# Nanobody variants against a DUF2507 domain-containing protein

The target was a DUF2507 domain-containing protein from Bacillaceae.

Target sequence: MESRDETFGYDLLRNDILKEVFGQEHDSILYWVGKALARKYPLHTIEETIDFFEKANWGTLSLVKEKKQERLFELRGEWMDKKDDRCYQLEAGFLAQQVETWLSSYTAATQTKKKGIIHIQVESDLHDAIEA

Starting nanobody, numbered sequentially along the chain: ELQLVESGGGLVQAGGSLTVSCAASGRTENVFFMGWSRQAPGKERELVAGIFDFGEIFYADTVKGRFTISRDNAKNTLYLQMNSLKPEDTAMYYCAAAEFVEGGLITAYWGQGTQVTVSG

The two are predicted to dock like this:
């Protein structure tokens, strides 16, 4: 009984409520939902972001590669080794918005799943700075 | 505790125009998305257009270039301007809103709908 309270809430949110609102556009719009959530919960560091992912039960996030215009994250969770129907566009949009805010530069993220690990590539366009 | 009330539906001839409105009442500070869905008899409900609180706008391919969504934040009212209407646009049009609630969860609200009928 105790194991259902956190996992159930996450699955209800991702699989039922959002699907009802967005219908067949669900996966394509989840990215924008992630960006909206990041604006409500602005974070200031990678460490805060990792902690947020743990607190939200989104999984264990790690930063694998960092350059001025590029960040590669890996996301892991025990459910990802099983049949996993989740769309990780929400997490991608969340990360893109946080980094966009940190750098004041247009930022986009893509995600792919390989062998039970979600790879989130975050790229920023520092050439077209907002203050220019 | 958010309520949505649609208005502005009616009968219109093909090629005509119509604007539907959705008045939102109650707490709106956590609403991150508002949009219009439609459902014709015997068909599944489809998202037609939507707008995020940061200004990003979605349109379904079937309505791009003909429909325009907008929001008046002072009146908490969502509009859908429908131009070049076709008989296949005939449907019940529903206003929808999504908001963040405590714990990072999301809840959704729906209006009762307003009928748009395109003849000809």
């Amino acid at each position: 009984m105790e194991s259902r309270d956190e996992t159930f809430g996450y699955d209800l949110l991702r699989n039922d409520i959002l699907k009802e609102v967005f219908g067949q556009e669900h996966d394509s719009i989840l990215y924008w939902v992630g960006k909206a959530l990041a604006r409500k919960y602005p974070l200031h560091t990678i460490e805060e972001t990792i902690d947020f992912f743990e607190k939200a039960n989104w999984g264990t996030l790690s930063l694998v590669k960092e350059k001025k215009q590029e960040r590669l994250f890996e996301l892991r969770g025990e459910w990802m080794d099983k049949k996993d129907d989740r769309c990780y566009q929400l997490e991608a949009g969340f990360l893109a918005q946080q980094v966009e805010t940190w750098l004041s530069s247009y930022t986009a993220a893509t995600q792919t799943k390989k062998k039970g690990i979600i790879h989130i590539q975050v790229e920023s366009d520092l050439h077209d700075a907002i203050e220019a | 505790e958010l309520q949505l009330v649609e208005s502005g539906g009616g009968l219109v001839q093909a090629g005509g125009s119509l604007t539907v409105s959705c008045a939102a009442s109650g707490r709106t500070e956590n609403v991150f998305f508002m949009g219009w869905s439609r459902q014709a008899p015997g068909k599944e409900r489809e998202l037609v257009a939507g707008i995020f609180d940061f200004g990003e706008i979605f349109y379904a391919d079937t309505v791009k270039g003909r429909f325009t969504i907008s929001r008046d934040n002072a009146k908490n009212t969502l509009y859908l301007q429908m131009n070049s209407l076709k008989p296949e646009d005939t449907a019940m049009y529903y206003c929808a809103a999504a908001e963040f609630v405590e714990g990072g969860l999301i809840t959704a609200y729906w209006g009762q709908g307003t009928q748009v009928t395109v003849s000809g």

Every structure and binding outcome here came from computation rather than experiment.

## Trial 1: Positions 32 and 52

Let us begin with methionine in place of the nanobody's Phe32, in CDR1, and glycine in place of Phe52, in CDR2. Phe32 had rested on target Val33 and Ala36, and Phe52 on target Ile29, Trp32 and Val33. Predicted binding deteriorated sharply, so the starting design remained the current lead. No reliable pose emerged. Removing aromatic cover from this hydrophobic patch probably hurt, though we cannot apportion the blame.

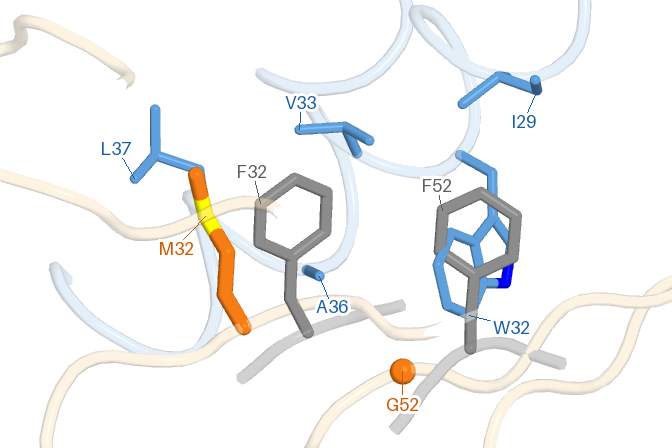
Methionine and glycine in place of Phe32 and Phe52, with old side chains gray, new ones orange, and target residues, including Ile29, Trp32 and Val33, blue. Dashes in these pictures mark polar contacts in a single prediction; some don't hold up in repeat predictions, and the text doesn't count them.

## Trial 2: Position 58

Next came serine in place of Phe58, a CDR2 residue that lay against target Glu25 and Ile29. The computed call: far worse. The nanobody could not be placed with confidence, and serine was probably too small to cover what the ring had covered.

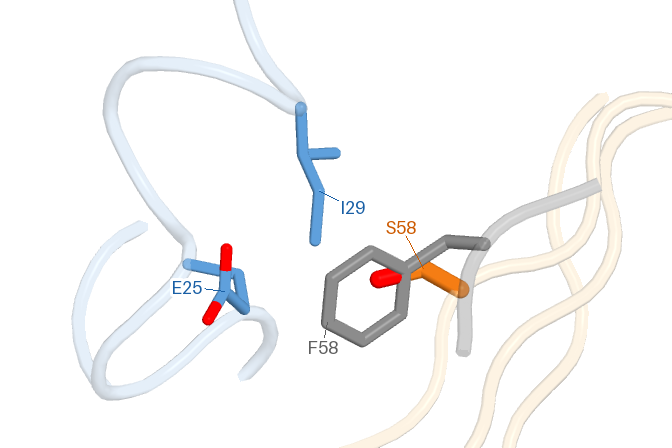
Serine in place of Phe58, with target Glu25 and Ile29.

## Trial 3: Position 105

In CDR3, Leu105 leaned on target Leu13. With aspartate in place of Leu105, the modelled complex was tighter, and this variant became the current lead. The aspartate only grazed Leu13, so the contacts did not explain the gain. Perhaps this position was exposed enough to prefer a polar group.

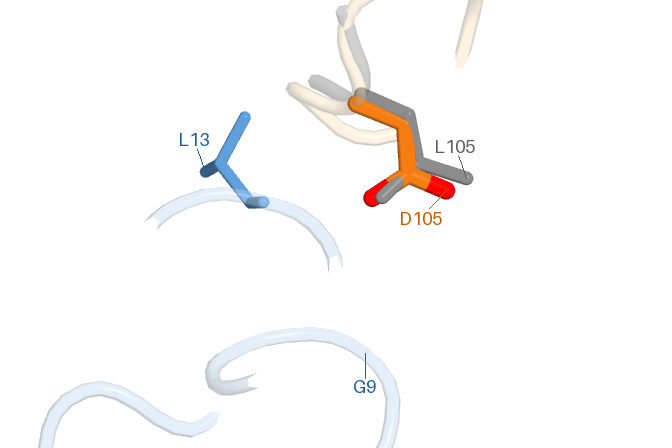
Aspartate in place of Leu105, with target Gly9 and Leu13.

## Trial 4: Positions 54 and 58

Back in CDR2, consider glycine in place of Phe54 and histidine in place of Phe58. Phe54 had touched target Trp32, Lys35, Ala36 and Arg39, while Phe58 met target Glu25, Ile29 and Trp32. This variant's predicted binding was stronger than the current lead's, and both mutations were carried forward.

His58 kept a ring against target Glu25 and Ile29 and added a hydrogen bond to the glutamate, which nanobody Leu47 now also touched. Gly54 hardly reached target Arg39, but nanobody Asp53 and Glu56 formed salt bridges with it. Either set of polar contacts could have helped.

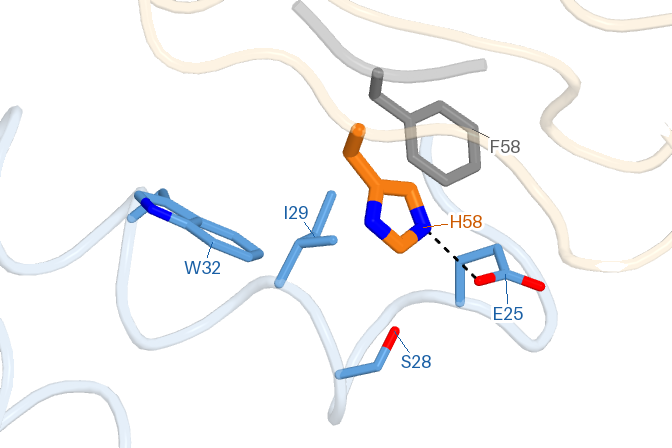
Histidine in place of Phe58, with target Glu25, Ile29 and Trp32.

## Trial 5: Positions 52 and 103

This trial put leucine in place of Phe52, the ring on target Ile29, Trp32 and Val33, and histidine in place of CDR3's Gly103, which brushed target Phe8. The variant looked, in prediction, like a far worse binder. It had no dependable pose. Leucine may have lacked the flat face this site needed, although the histidine could also have interfered.

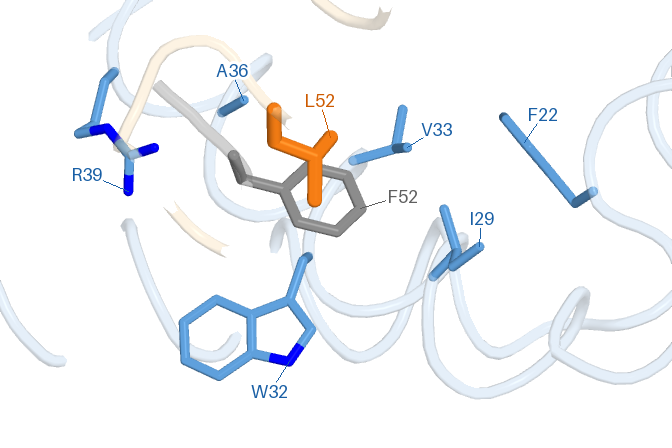
Leucine in place of Phe52, with target Ile29, Trp32 and Val33.

## Trial 6: Position 104

CDR3's Gly104 lay at the fringe of target Phe8 and Leu12. With alanine in place of Gly104, the complex showed essentially unchanged predicted binding, and the glycine stayed. Ala104 reached target Leu37 and nanobody His58 met target Trp32, but nanobody Ile106 lost target Leu12. These small changes may have cancelled out.

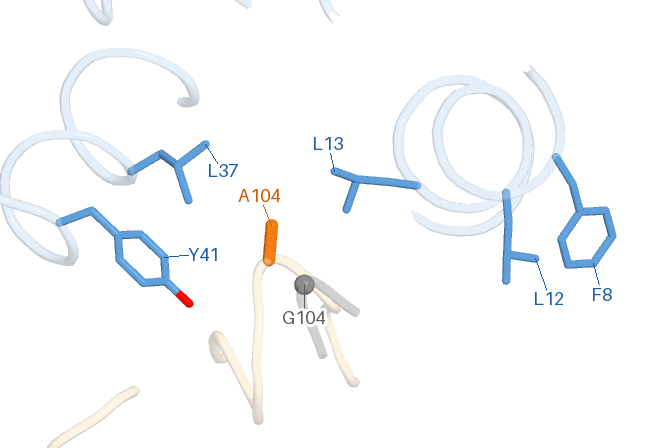
Alanine in place of Gly104, with target Phe8, Leu12 and Leu37.

## Trial 7: Positions 30 and 54

Now take aspartate in place of Asn30, in CDR1, and tyrosine in place of Gly54. Asn30 had hydrogen-bonded to target Lys40, while Gly54 scarcely met target Arg39. Predicted binding improved, and this variant became the current lead.

Asp30 made a salt bridge with the lysine. Tyr54 lay across target Lys35, Ala36 and Arg39 and hydrogen-bonded to the backbone of target Trp32. Elsewhere, nanobody Phe33 reached target Ile29, and the nanobody's Gly104 backbone hydrogen-bonded to target Tyr41. Together, these gains apparently outweighed losing the salt bridges to Arg39, though neither mutation was tested alone.

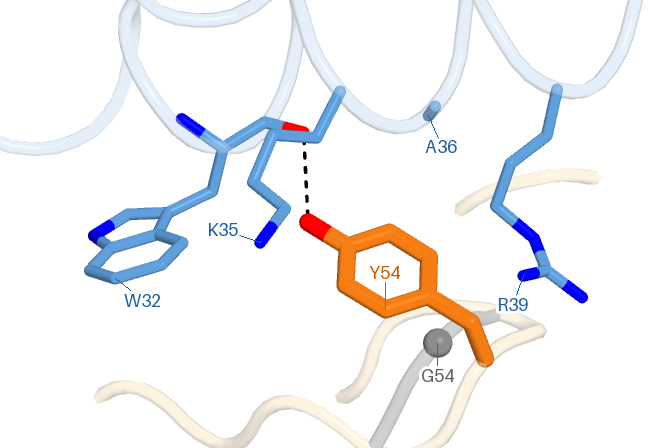
Tyrosine in place of Gly54, with target Trp32, Lys35, Ala36 and Arg39.

## Trial 8: Positions 32 and 33

Here CDR1 received tryptophan in place of Phe32 and valine in place of Phe33. The first ring had covered target Val33 and Ala36, the second target Val21, Phe22 and Ile29. The computed verdict: much worse. The tryptophan kept the old partners, but the valine only skimmed Phe22. The pose shifted, and nanobody Tyr54 lost its hydrogen bond. Extra bulk beside a new gap may have unseated the loop.

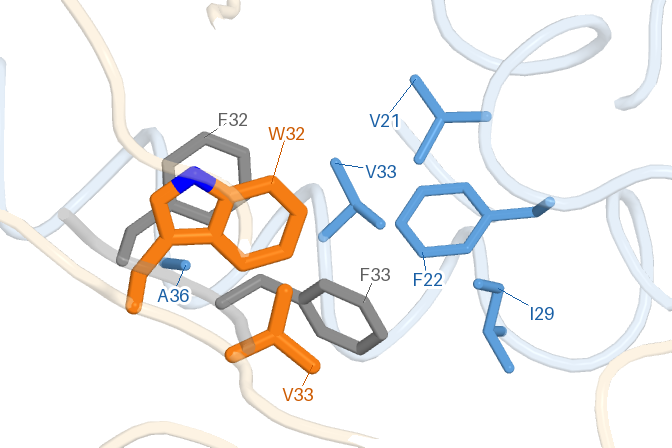
Tryptophan and valine in place of Phe32 and Phe33, with target Val21, Phe22, Val33 and Ala36.

## Trial 9: Positions 54 and 103

The next pair was glycine in place of Tyr54 and tyrosine in place of Gly103. Tyr54 had engaged the target helix from Trp32 to Arg39, whereas Gly103 just brushed target Tyr41. With both introduced, the modelled complex was weaker. Gly54 made only glancing contact with target Arg39, as did Tyr103 with target Phe8 and Tyr10. The salt bridges to Arg39 returned, but seemingly could not make up for the missing ring.

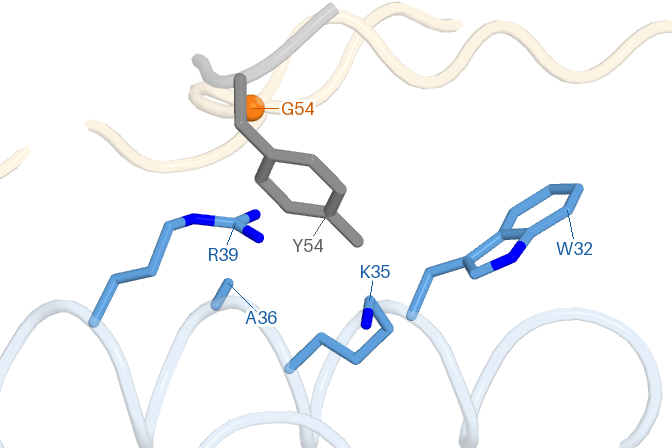
Glycine in place of Tyr54, with target Trp32, Lys35, Ala36 and Arg39.

## Trial 10: Positions 105 and 108

CDR3 then took isoleucine in place of Asp105 and arginine in place of Ala108. The aspartate had lightly touched target Leu12 and Ile17, the alanine target Ile17 and Val21. This variant's expected binding was weaker than the current lead's. Yet Arg108 packed against target Ile17 and Val21 and formed a salt bridge with Glu20, while Ile105 grazed target Leu13. The contacts left the loss unexplained, though giving up the favorable aspartate may have contributed.

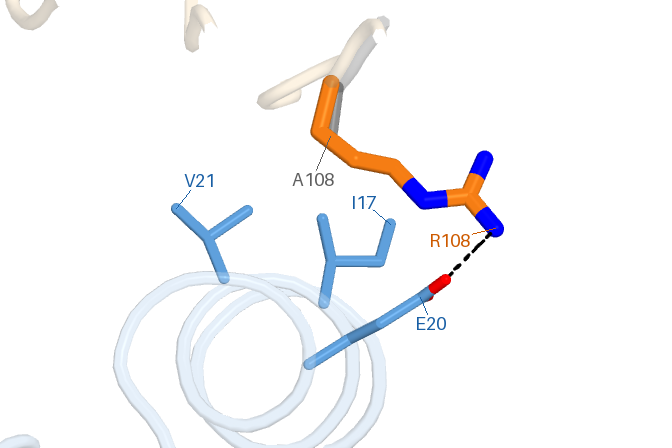
Arginine in place of Ala108, with target Ile17, Glu20 and Val21.

## Trial 11: Positions 100 and 106

Staying in CDR3, we come to aspartate in place of Phe100 and leucine in place of Ile106. Phe100 had sat against target Ala36, Leu37 and Lys40, and Ile106 against target Leu13 and Leu18. The modelled variant looked like a much poorer binder, and its placement was uncertain. Burying a charge where a ring had been was the likelier problem, even with a lysine nearby, but the leucine may have contributed.

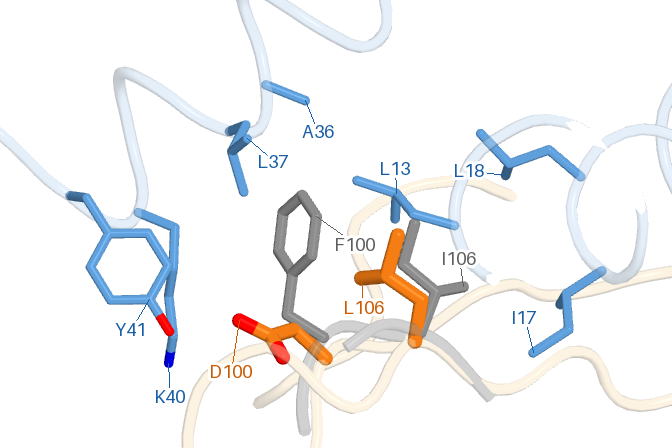
Aspartate and leucine in place of Phe100 and Ile106, laid onto the earlier pose, with target Leu13, Leu18, Leu37 and Lys40.

## Trial 12: Positions 54 and 58

Now consider tryptophan in place of Tyr54 and aspartate in place of His58. These CDR2 rings had hydrogen-bonded to the target's Trp32 backbone and Glu25, respectively. Following the mutations, the complex showed severely impaired predicted binding. No convincing pose was found. Aspartate might have repelled Glu25, and tryptophan might have fitted poorly where tyrosine had sat.

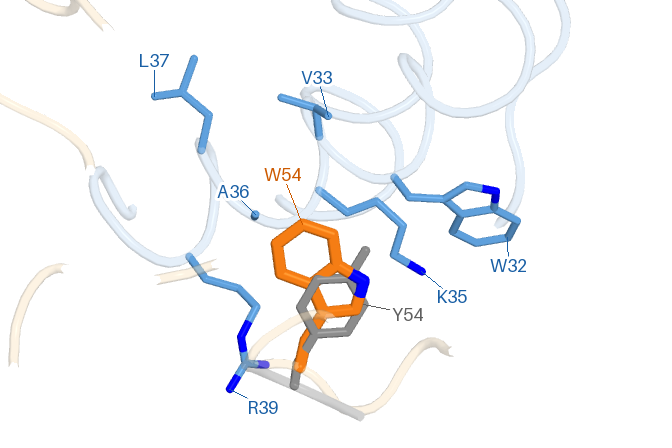
Tryptophan in place of Tyr54, laid onto the earlier pose, with target Trp32, Lys35, Ala36 and Arg39.

## Trial 13: Positions 33 and 100

This variant carried isoleucine in place of Phe33, which covered target Val21, Phe22 and Ile29, and leucine in place of Phe100, which met target Ala36, Leu37 and Lys40. Predicted binding deteriorated greatly. Of those partners, the isoleucine retained only Phe22, and the leucine lost Ala36. New hydrogen bonds joined framework Ser37 and Glu44 to the target's Val21 backbone and Gln24, but nanobody His58 lost its bond to target Glu25. Hydrophobicity alone apparently could not substitute for the rings' size and shape.

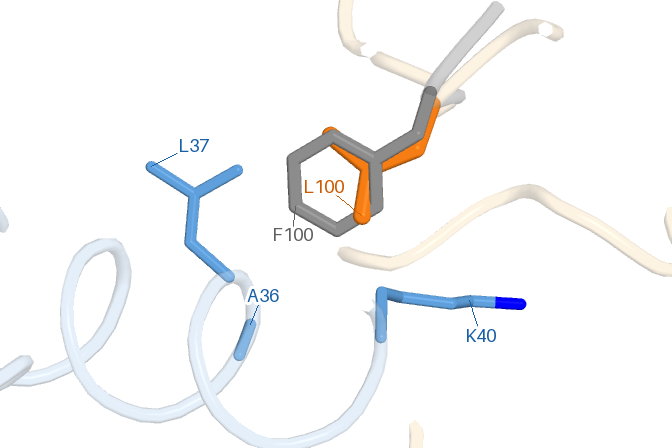
Leucine in place of Phe100, with target Ala36, Leu37 and Lys40.

## Trial 14: Positions 52 and 54

Tyrosine in place of Phe52 and phenylalanine in place of Tyr54 effectively moved a hydroxyl between CDR2 rings. Phe52 had contacted target Ile29, Trp32 and Val33, while Tyr54 hydrogen-bonded to that tryptophan's backbone. The computed call: far worse. With no trustworthy pose, we can only infer why. The starting design had accommodated phenylalanine at 54, so suspicion fell more on a buried hydroxyl at 52.

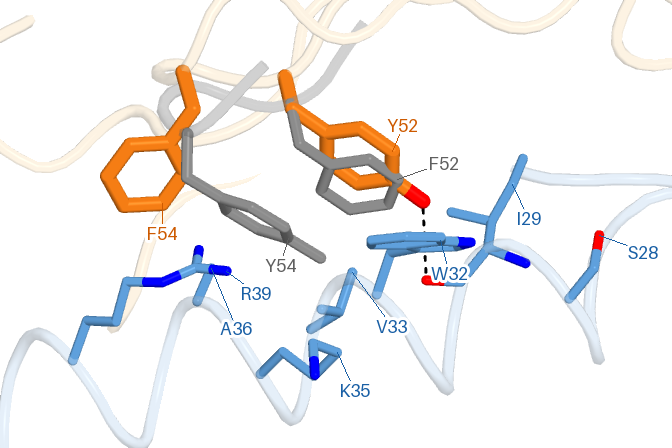
Tyrosine and phenylalanine in place of Phe52 and Tyr54, with target Ile29, Trp32, Val33 and Arg39.

## Trial 15: Positions 33 and 56

Next were valine in place of Phe33, the ring on target Val21, Phe22 and Ile29, and leucine in place of CDR2's Glu56, which rested on target Trp32. With these introduced, the modelled complex was much weaker. Leu56 preserved the tryptophan contact, but the valine held only Phe22. The framework gained hydrogen bonds to the target backbone, while nanobody His58 lost its bond to target Glu25. Shrinking nanobody position 33 again seemed the likely cost.

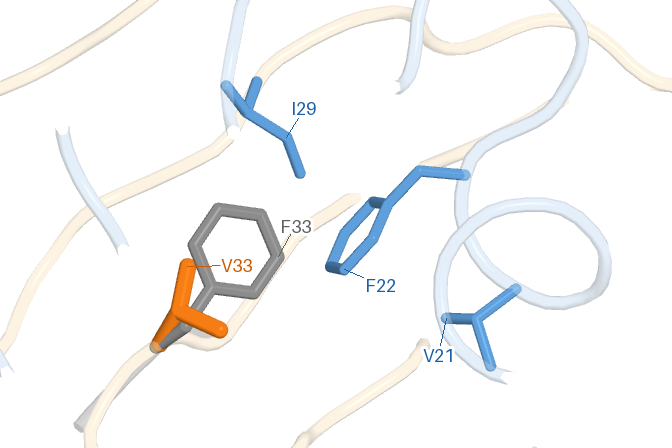
Valine in place of Phe33, with target Val21, Phe22 and Ile29.

## Trial 16: Positions 52 and 101

Here we had proline in place of Phe52 and tyrosine in place of CDR3's Val101. Phe52 had covered the patch around target Trp32, while Val101 had no consistent target partner. This variant's predicted binding was far weaker than the current lead's, and its pose was unresolved. Proline removed the aromatic face and may have distorted CDR2, though the tyrosine's share remained unknown.

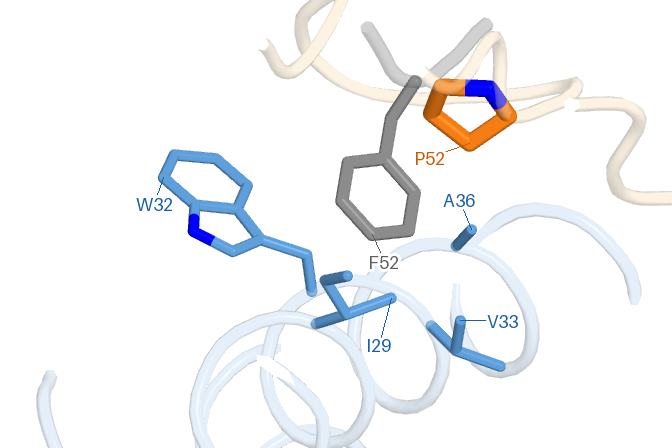
Proline in place of Phe52, with target Ile29, Trp32 and Val33.

## Trial 17: Position 52

Methionine in place of Phe52 came alone, changing the side chain that faced target Ile29, Trp32 and Val33. Following this mutation, the complex showed greatly impaired predicted binding, with no reliable pose. Here the loss could be traced to position 52 itself. A flexible hydrophobic chain was apparently no substitute for a rigid, flat ring.

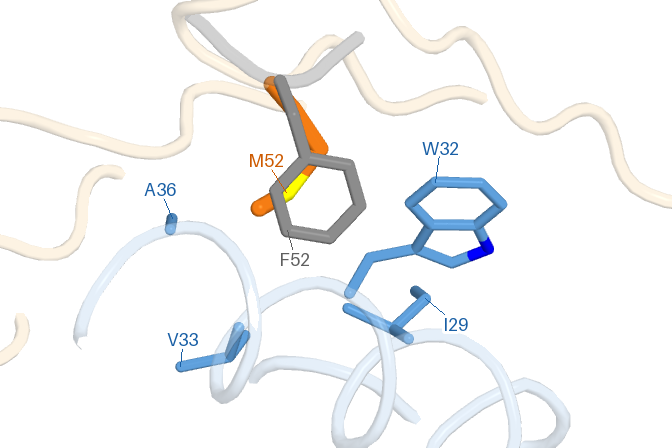
Methionine in place of Phe52, with target Ile29, Trp32 and Val33.

## What the predictions favored

The best design was the variant from trial 7: ELQLVESGGGLVQAGGSLTVSCAASGRTEDVFFMGWSRQAPGKERELVAGIFDYGEIHYADTVKGRFTISRDNAKNTLYLQMNSLKPEDTAMYYCAAAEFVEGGDITAYWGQGTQVTVSG

It carried aspartate in place of both Asn30 and Leu105, tyrosine in place of Phe54, and histidine in place of Phe58. Its predicted binding was far better than the starting design's, and its interface was modelled with moderate confidence.

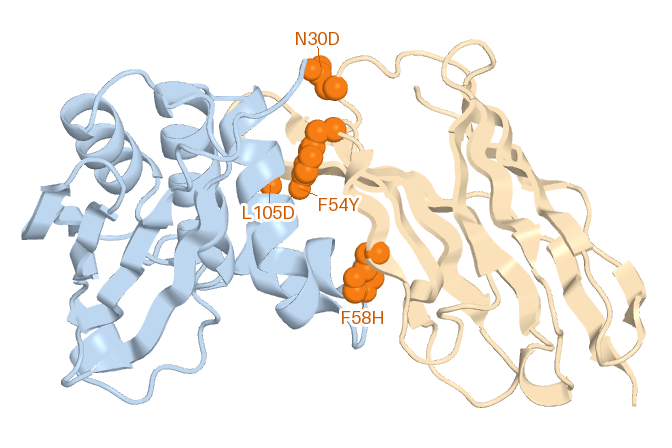
The whole final complex, with the target pale blue, the nanobody pale orange, and side chains that differ from the start as orange spheres.

So what did this target want? The predictions favored phenylalanines against its helices: nanobody Phe52 on target Ile29, Trp32 and Val33, Phe33 on target Val21, Phe22 and Ile29, Phe32 on target Val33 and Ala36, and Phe100 on target Ala36, Leu37 and Lys40. The case was clearest for Phe52, since the others changed only in paired mutations. Nanobody Leu47, Ile106 and Trp110 extended the packing.

Around that core, the predictions favored hydrogen-bonding rings at nanobody positions 54 and 58, an acid at 30 facing target Lys40, and aspartate over a hydrophobic residue at 105. They disfavored variants that shrank the core rings, put a hydroxyl or charge among them, or removed the ring at 58, and extra polar contacts elsewhere did not rescue a depleted core.